User: An aspartate on one strand of my target, a bacterial DUF695 domain-containing protein, faces a pair of arginines on an 82-residue minibinder.

Target: MSFLSRLFDRSAPQPVQDQAVLIYLDGQGLPDEVYTDCDLMTLEEKLEYELGSGKLGVVDGNEVGPREITIFLYGADAEAMVRGIEPILREYPLCNGARVVVRRGAPGAELREFLVEA

Starting binder: MARKLTPEEREEVRRYADLFLRSQARTRARQIARGRSPAELGYDYRPIADALEAGDLERAHELLEERGPFMKRYLERLRALR

Predicted starting complex, target first:
């Protein structure tokens, strides 16, 4: 019992992933076809792939509202994450008009934001 | 003619509303653990939770439908039960 617990000991340090990228998707303003043909799970899979399946960062969940979806990304270098996912943001129709917030430090650090252009 | 949910549809609504609420609560807890303040997060899912507690599955379904563009799998499954 306790022997098996020790075999799975989490002694190795985890990489610090204290920088963030928050993607606020437009939940109402896109053409209806976008919402019919695109889905959130597919978008998250594309983002995870561009983040190197954990090497640049992780997709850490979403919040679903009637007007907006928020996707939470965390990694050691927020600007590297933005560069990696930029093709997806520009190409996947569900991302059109999304507001992206970038935090280049720990919680409380200065934020910058931009809109994904049409 | 107005439609009520069938017993199969009611069971699917209950299952999905519960899964949805659990998923959203888990995400919220993770974001708080990541240092985000509660004021920066989400919105109040209590209306869906209240509908489930009351057994008002037609109301729970209405609230889930408001998120329709992001509920594609739920809507597809519900449609298949008809």
């Amino acid at each position: 019992m306790s022997f098996l617990s020790r075999l799975f000991d989490r002694s190795a340090p985890q990489p610090v992933q204290d920088q963030a990228v928050l993607i606020y998707l437009d939940g109402q303003g896109l053409p209806d076809e976008v919402y019919t043909d695109c889905d959130l799970m597919t978008l998250e899979e594309k983002l995870e792939y561009e983040l190197g399946s954990g090497k640049l960062g992780v997709v850490d969940g979403n919040e679903v509202g009637p007007r907006e979806i928020t996707i939470f990304l965390y990694g050691a270098d927020a600007e590297a994450m933005v560069r990696g996912i930029e093709p997806i943001l520009r190409e996947y129709p569900l991302c059109n008009g999304a507001r992206v917030v970038v935090r280049r430090g720990a919680p409380g650090a200065e934020l910058r934001e931009f809109l994904v252009e049409a | 003619m107005a439609r009520k949910l069938t017993p199969e549809e009611r069971e699917e609504v209950r299952r999905y509303a519960d899964l949805f609420l659990r998923s959203q609560a888990r995400t919220r807890a993770r974001q708080i653990a990541r240092g985000r303040s509660p004021a920066e997060l989400g919105y109040d899912y209590r209306p869906i939770a209240d509908a489930l507690e009351a057994g008002d599955l037609e109301r729970a379904h209405e609230l889930l439908e408001e998120r329709g563009p992001f509920m594609k799998r739920y809507l597809e499954r519900l449609r298949a039960l008809r």

How do the two fit together?

Reply: That aspartate is Asp60. The binder's first helix lies along the target strand running from Asp60 to Val64, while its fourth helix reaches the target's helical patch around Tyr35 and Met41. All structures and binding outcomes here come from computation, and none is measured.

User: The first candidate edits the binder with Arg34→Glu/Leu41→Arg. What happens?

Reply: Arg34, in the first helix, forms a salt bridge with target Asp60, hydrogen-bonds to the Gln17 backbone and rests against target Tyr74. Leu41, in a loop, touches target Phe72. The candidate is predicted to bind far more weakly, with no reliable placement. Glutamate may repel Asp60, though either edit could be responsible. The starting design remains the incumbent.

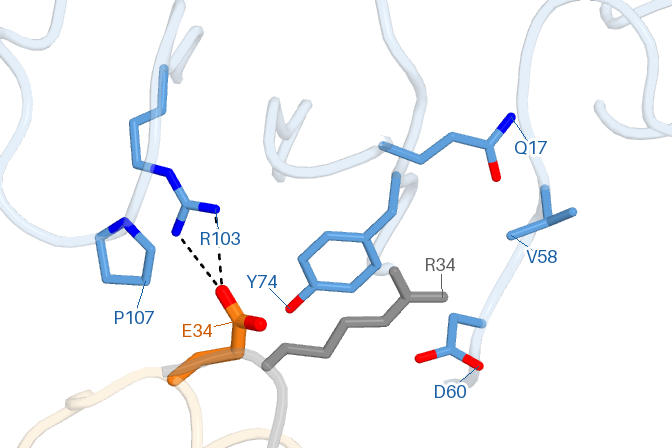
Arg34→Glu is shown near target Gln17, Asp60 and Tyr74, with the old side chain gray, the new one orange and target residues blue. The close-ups each come from a single predicted structure, whose polar contacts are dashed; the discussion ignores those that don't recur across predictions.

User: What about Arg36→Lys/Phe70→Ala?

Reply: Loop residue Arg36 touches target Phe72 and lies near the like charge of target Arg103. Phe70, in the fourth helix, contacts target Ile69 and Leu94. The modelled interface improves, and both edits carry forward. Lys36 keeps the Phe72 contact, while Ala70 sits against target Gly27, Tyr35 and Ile69 and forms a backbone hydrogen bond with Gly27. Binder Arg73 gains a salt bridge to target Asp39 and binder Tyr74 reaches target Leu40, although binder Gln24 loses a hydrogen bond. The smaller alanine may let the helix settle closer, and lysine may ease the repulsion.

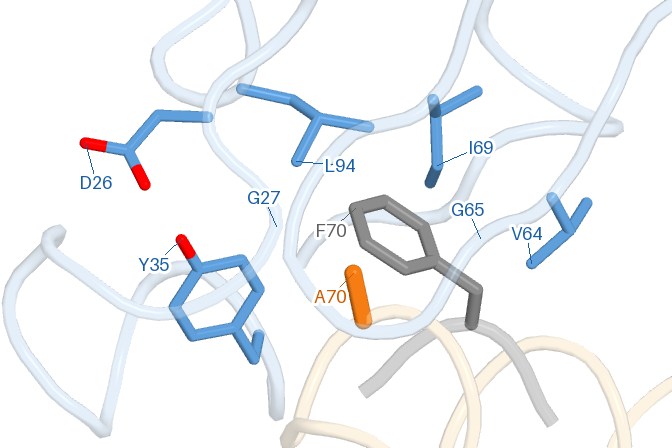
Phe70→Ala is shown with target Gly27, Tyr35, Ile69 and Leu94.

User: How does Gln31→Leu/Arg73→His fare?

Reply: Gln31, in the first helix, hydrogen-bonds to target Asp60 and Tyr74 and leans on Phe72. Arg73 pairs with target Asp39. This candidate comes out far behind the incumbent in the prediction and has no dependable pose. Leucine cannot make glutamine's side-chain hydrogen bonds, and histidine is mostly uncharged, so both may contribute.

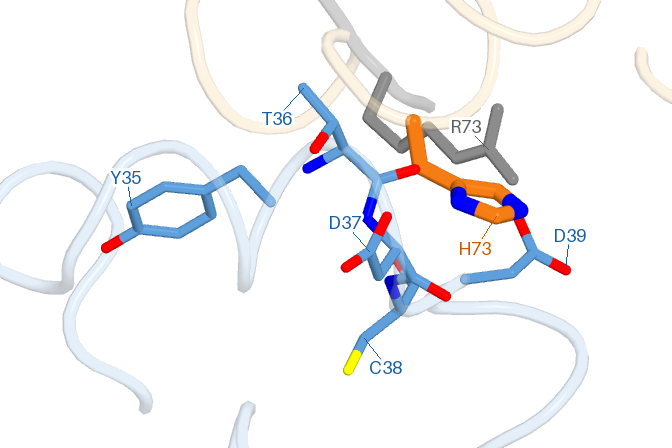
Arg73→His is shown with target Tyr35, Thr36 and Asp39.

User: And Tyr74→Trp/Arg77→His, in the binder's fourth helix?

Reply: Binder Tyr74 nestles against target Leu40, Met41 and Val64. Arg77 pairs with target Asp39, hydrogen-bonds to Thr42 and touches Met41. The candidate is predicted to bind more weakly. Trp74 loses Val64, His77 keeps only Met41, and binder Leu78 slips off Met41. Histidine probably lacks the reach and charge for arginine's polar contacts, and tryptophan may fit less well.

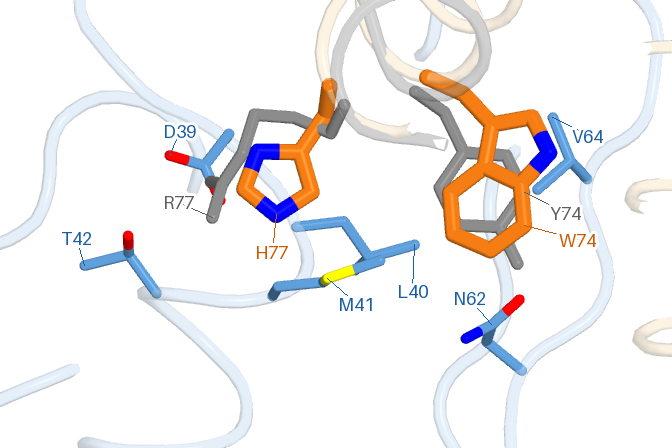
Tyr74→Trp/Arg77→His is shown with target Asp39, Leu40, Met41, Thr42 and Val64.

User: What does Thr27→Val/Arg30→His do?

Reply: Both sit in the first helix. Thr27 touches target Gly61, Asn62 and Phe72 and hydrogen-bonds to the Asn62 backbone, while Arg30 forms a salt bridge with target Asp60. The modelled interface deteriorates sharply, leaving the binder's position uncertain. Removing a hydroxyl and a positive charge together plausibly loosens its hold on the strand.

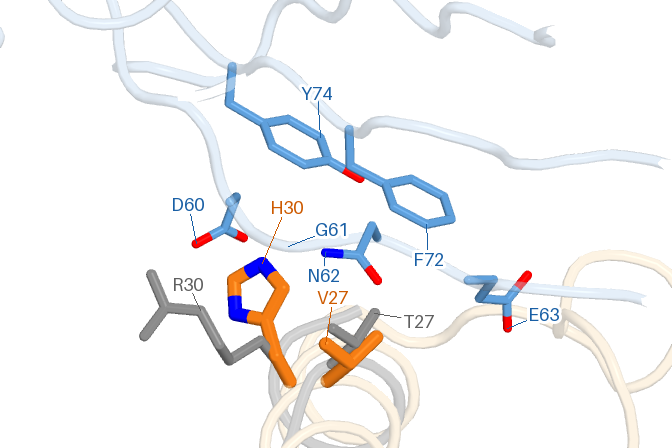
Thr27→Val/Arg30→His is overlaid on the incumbent's pose near target Asp60, Gly61 and Asn62.

User: How about Arg34→Phe/Tyr43→Leu?

Reply: Arg34 links target Gln17, Asp60 and Tyr74, and loop residue Tyr43 lies against target Pro66. The candidate comes out far behind in the prediction, without a trustworthy pose. Phenylalanine offers neither arginine's charge nor its hydrogen bonds, a likely cost that cannot be separated from losing the tyrosine ring.

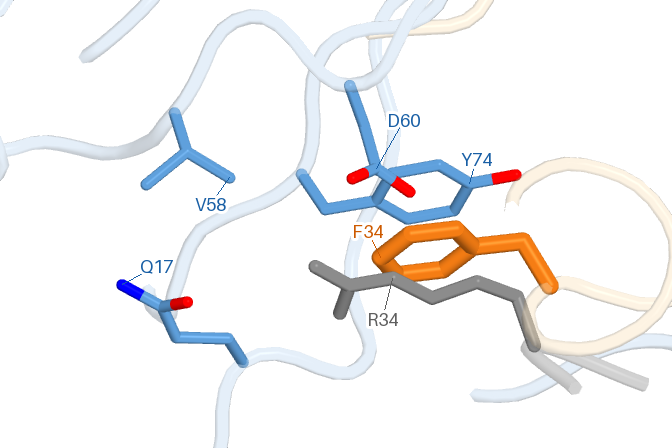
Arg34→Phe is overlaid on the incumbent's pose near target Gln17, Asp60 and Tyr74.

User: And Arg34→Glu/Pro69→Leu?

Reply: Arg34 has those same partners, and Pro69, at the start of the fourth helix, touches target Gln28 and Tyr35. This version is predicted to bind much more weakly, and no convincing complex emerges. Repulsion from Asp60 is again plausible, and replacing proline may also disturb the start of the helix.

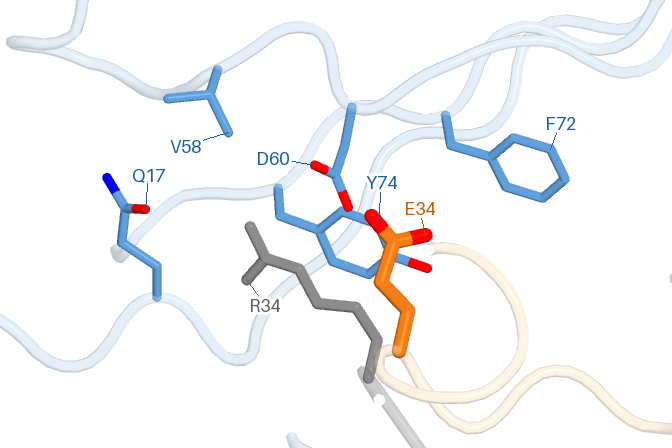
Arg34→Glu is overlaid on the incumbent's pose near target Gln17, Asp60 and Tyr74.

User: What follows from Arg30→Pro/Arg77→Lys?

Reply: Arg30 pairs with target Asp60, and Arg77 engages target Asp39, Met41 and Thr42. The modelled interface deteriorates severely, with no reliable placement. Lysine preserves the charge, whereas proline removes one and tends to break helices. That makes proline the likelier cause, though it is not tested alone.

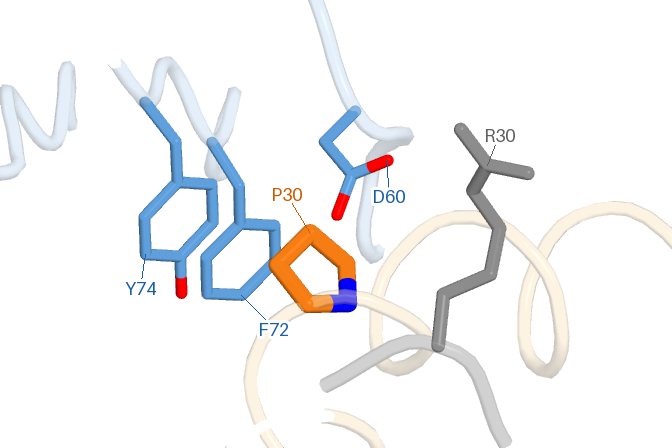
Arg30→Pro is overlaid on the incumbent's pose near target Asp60, Phe72 and Tyr74.

User: What about Arg34→Glu/Leu41→Met?

Reply: Arg34 holds its salt bridge to target Asp60, while Leu41 now only grazes target Glu63 and Phe72. The candidate comes out far behind in the prediction. Glu34 just brushes target Tyr74 and Pro107, and the new methionine finds no steady partner. The binder shifts, gaining contacts elsewhere, but its Gln24 and Gln31 lose hydrogen bonds to the target strand's backbone. Every candidate replacing Arg34 fares badly, which suggests that its contacts help position the helix.

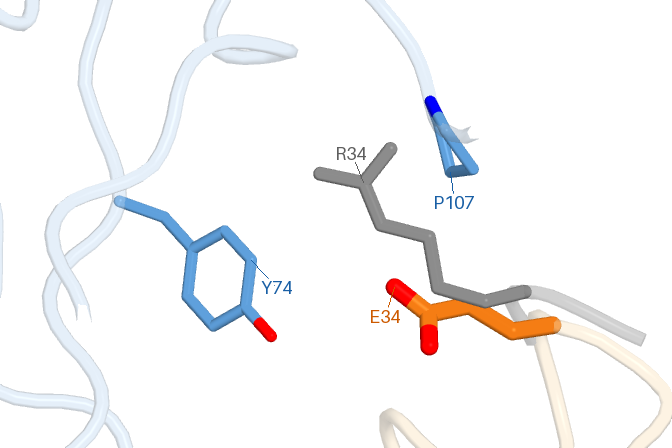
Arg34→Glu is shown near target Tyr74 and Pro107, with the old binder overlaid on the new pose.

User: How does Gly35→Gln/Ala70→Met do?

Reply: Loop residue Gly35 lightly touches target Pro107, and Ala70 sits against target Gly27, Tyr35 and Ile69. The candidate is predicted to bind far more weakly and cannot be placed with confidence. Methionine may crowd the close backbone approach to Gly27, or the loop may need glycine's flexibility.

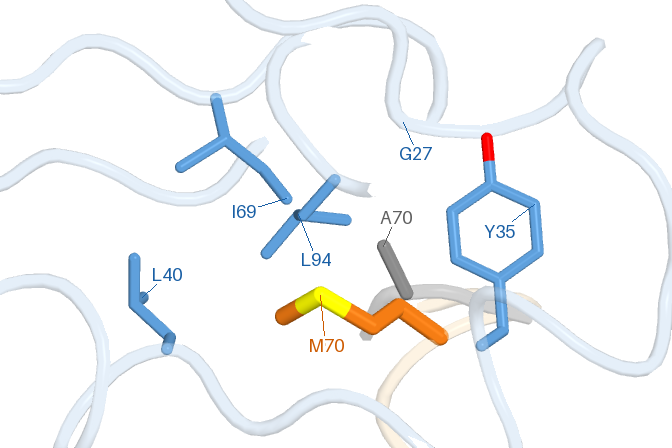
Ala70→Met is shown with target Gly27, Tyr35 and Ile69.

User: And Gly68→Tyr/Pro69→Leu?

Reply: Gly68, just before the fourth helix, makes a backbone hydrogen bond with target Pro66, and Pro69 meets target Gln28 and Tyr35. The modelled interface deteriorates greatly, and the pose is uncertain. Glycine and proline have unusual backbone preferences, so they may shape a turn that the replacements cannot.

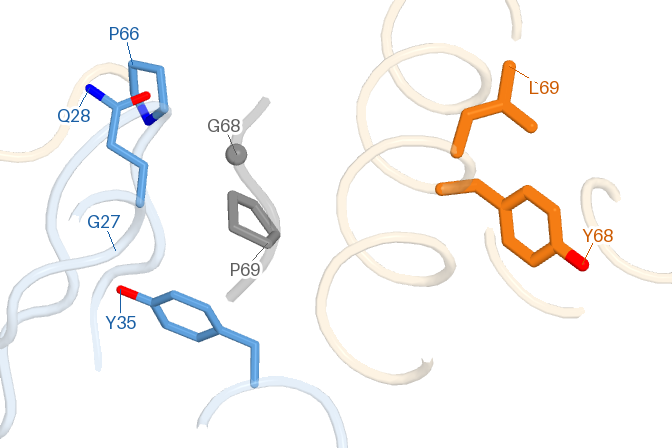
Gly68→Tyr/Pro69→Leu is overlaid on the incumbent's pose near target Gln28, Tyr35 and Pro66.

User: What happens with Thr27→Tyr/Tyr45→Ile?

Reply: Thr27 hydrogen-bonds to the target backbone at Asn62, and Tyr45, in the second helix, does so at Val64. This pair comes out far behind in the prediction, with no credible pose. A tyrosine may be too bulky so near the strand, and isoleucine has no hydroxyl to offer Val64.

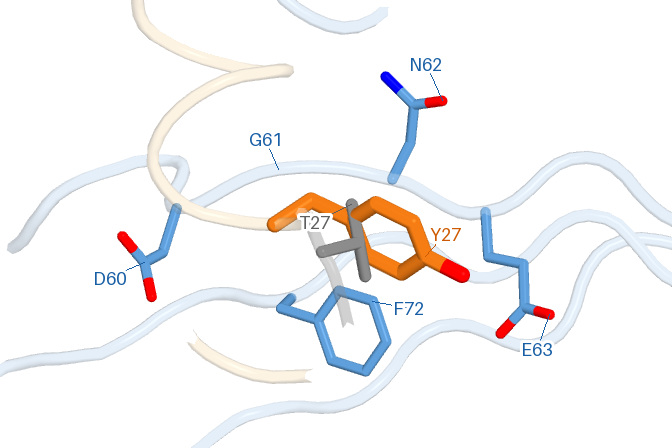
Thr27→Tyr is shown with target Gly61, Asn62 and Phe72.

User: And with Thr27→Ser/Arg67→Trp?

Reply: Besides its hydrogen bond, Thr27 lies against target Gly61, Asn62 and Phe72. Loop residue Arg67 touches target Pro66. The candidate is predicted to bind more tightly and becomes the incumbent. Ser27 gives up the packing but keeps the bond to Asn62, and Trp67 covers target Gly65 and Pro66. Target Glu63 gains a salt bridge from binder Arg28 and a hydrogen bond from the backbone of binder Tyr43, while binder Gln31 loses its bond to the Asp60 side chain. A small hydroxyl seems sufficient at position 27, and a flat ring may suit the target loop, but neither edit can take sole credit.

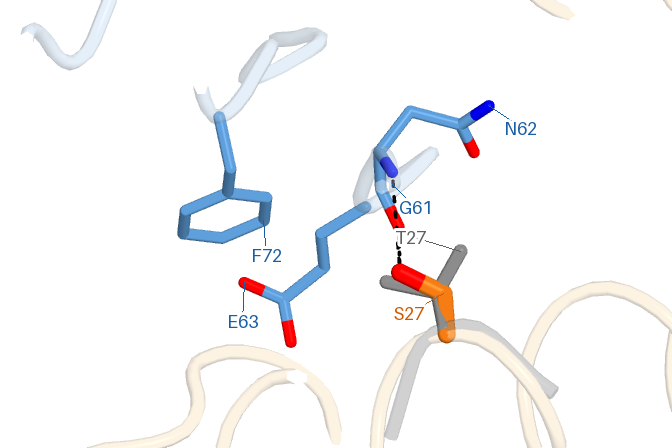
Thr27→Ser is shown with target Gly61, Asn62, Glu63 and Phe72.

User: How about Gln31→Glu/Ala70→Asn?

Reply: Gln31 hydrogen-bonds to target Tyr74 and the Asp60 backbone, and Ala70 is tucked against target Gly27 and Tyr35. The modelled interface deteriorates sharply, with no dependable arrangement. Glutamate would bring a negative charge near the acidic strand, and asparagine may be too large for alanine's spot.

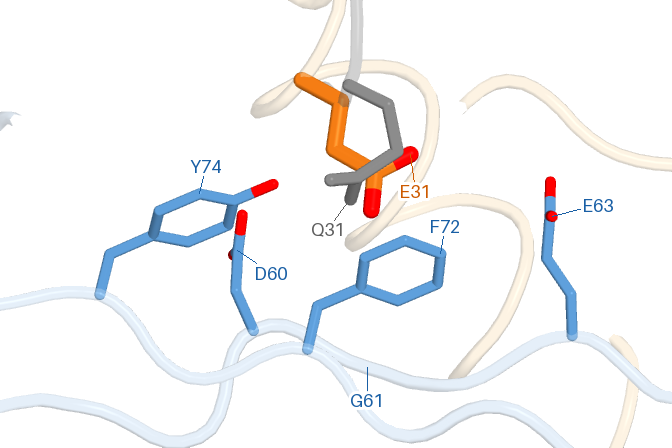
Gln31→Glu is shown with target Asp60, Glu63, Phe72 and Tyr74.

User: What does Trp67→Tyr/Met71→Ala do?

Reply: Trp67 covers target Gly65 and Pro66, and Met71, in the fourth helix, contacts target Val64. The candidate comes out ahead in the prediction, so both edits are kept. Tyr67 retains the loop contacts, while Ala71 only skims target Val64, Gly65 and Ile69. Binder Tyr43 now rests on target Glu63 and hydrogen-bonds to Glu68, though binder Arg73 loses its salt bridge to Asp39. The edited residues' own contacts do not explain the gain; less bulk may let their neighbours settle.

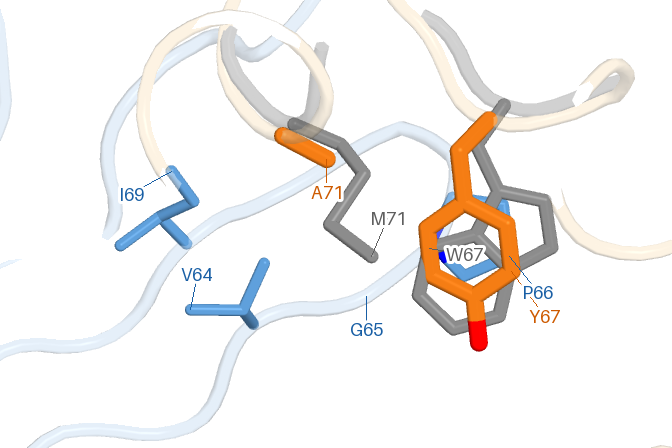
Trp67→Tyr/Met71→Ala is shown with target Val64, Gly65, Pro66 and Ile69.

User: And Gln31→Arg/Tyr74→Phe?

Reply: Gln31 engages target Asp60, Phe72 and Tyr74, while the binder's own Tyr74 meets target Leu40, Met41 and Val64. The candidate is predicted to bind far more weakly. Phe74 keeps the same partners. Arg31 keeps the Asp60 backbone bond and adds a salt bridge to target Glu63, but loses the hydrogen bond to target Tyr74. Binder Arg34 loses its Gln17 backbone bond and its packing on that tyrosine, and binder Lys36 moves from target Phe72 onto it. The longer arginine may be displacing its neighbours, at a cost the new salt bridge does not repay.

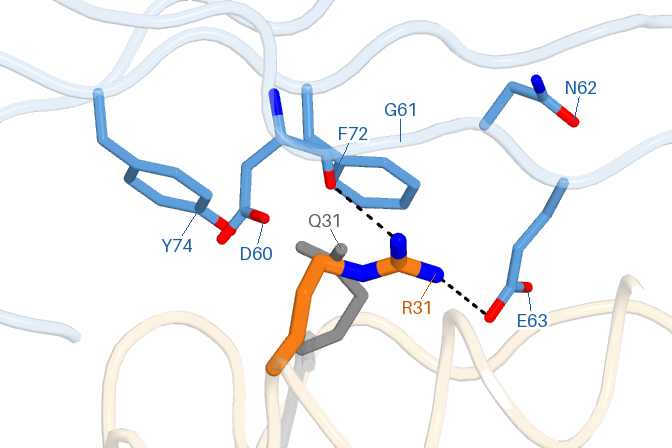
Gln31→Arg is shown with target Asp60, Glu63, Phe72 and Tyr74.

User: Which design is best overall?

Reply: It is the incumbent carrying Thr27→Ser/Arg36→Lys/Arg67→Tyr/Phe70→Ala/Met71→Ala. It is predicted to bind far more tightly than the start, with a confidently modelled interface.

Final binder: MARKLTPEEREEVRRYADLFLRSQARSRARQIARGKSPAELGYDYRPIADALEAGDLERAHELLEEYGPAAKRYLERLRALR

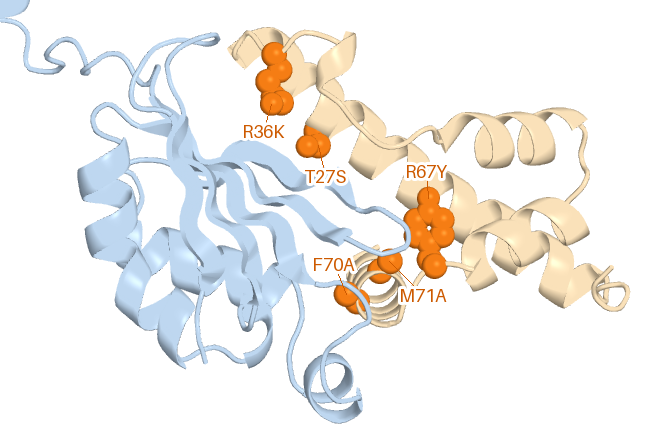
The whole final complex shows the target in pale blue and the binder in pale orange, with side chains that differ from the start as orange spheres.

User: What does this target want from a binder?

Reply: Along the target strand, the predictions favor hydrogen bonds to its backbone from binder Gln24, Gln31, Tyr45 and a small hydroxyl side chain at position 27. They also favor positive charges facing the target's acids, with binder Arg30 and Arg34 by Asp60, Arg28 by Glu63 and Arg77 by Asp39.

Around the binder's fourth helix, they favor an aromatic ring at 67 over target Gly65 and Pro66, an intact Gly68 and Pro69, and small residues at 70 and 71. Binder Tyr74, Leu78 and Leu81 supply hydrophobic cover for target Met41.

Because the edits come in pairs, these preferences for single positions are inferences. On that basis, the predictions argue against replacing binder Arg30, Gln31 or Arg34, bringing acids near target Asp60, putting proline inside the first helix, or adding bulk at binder positions 27 and 70.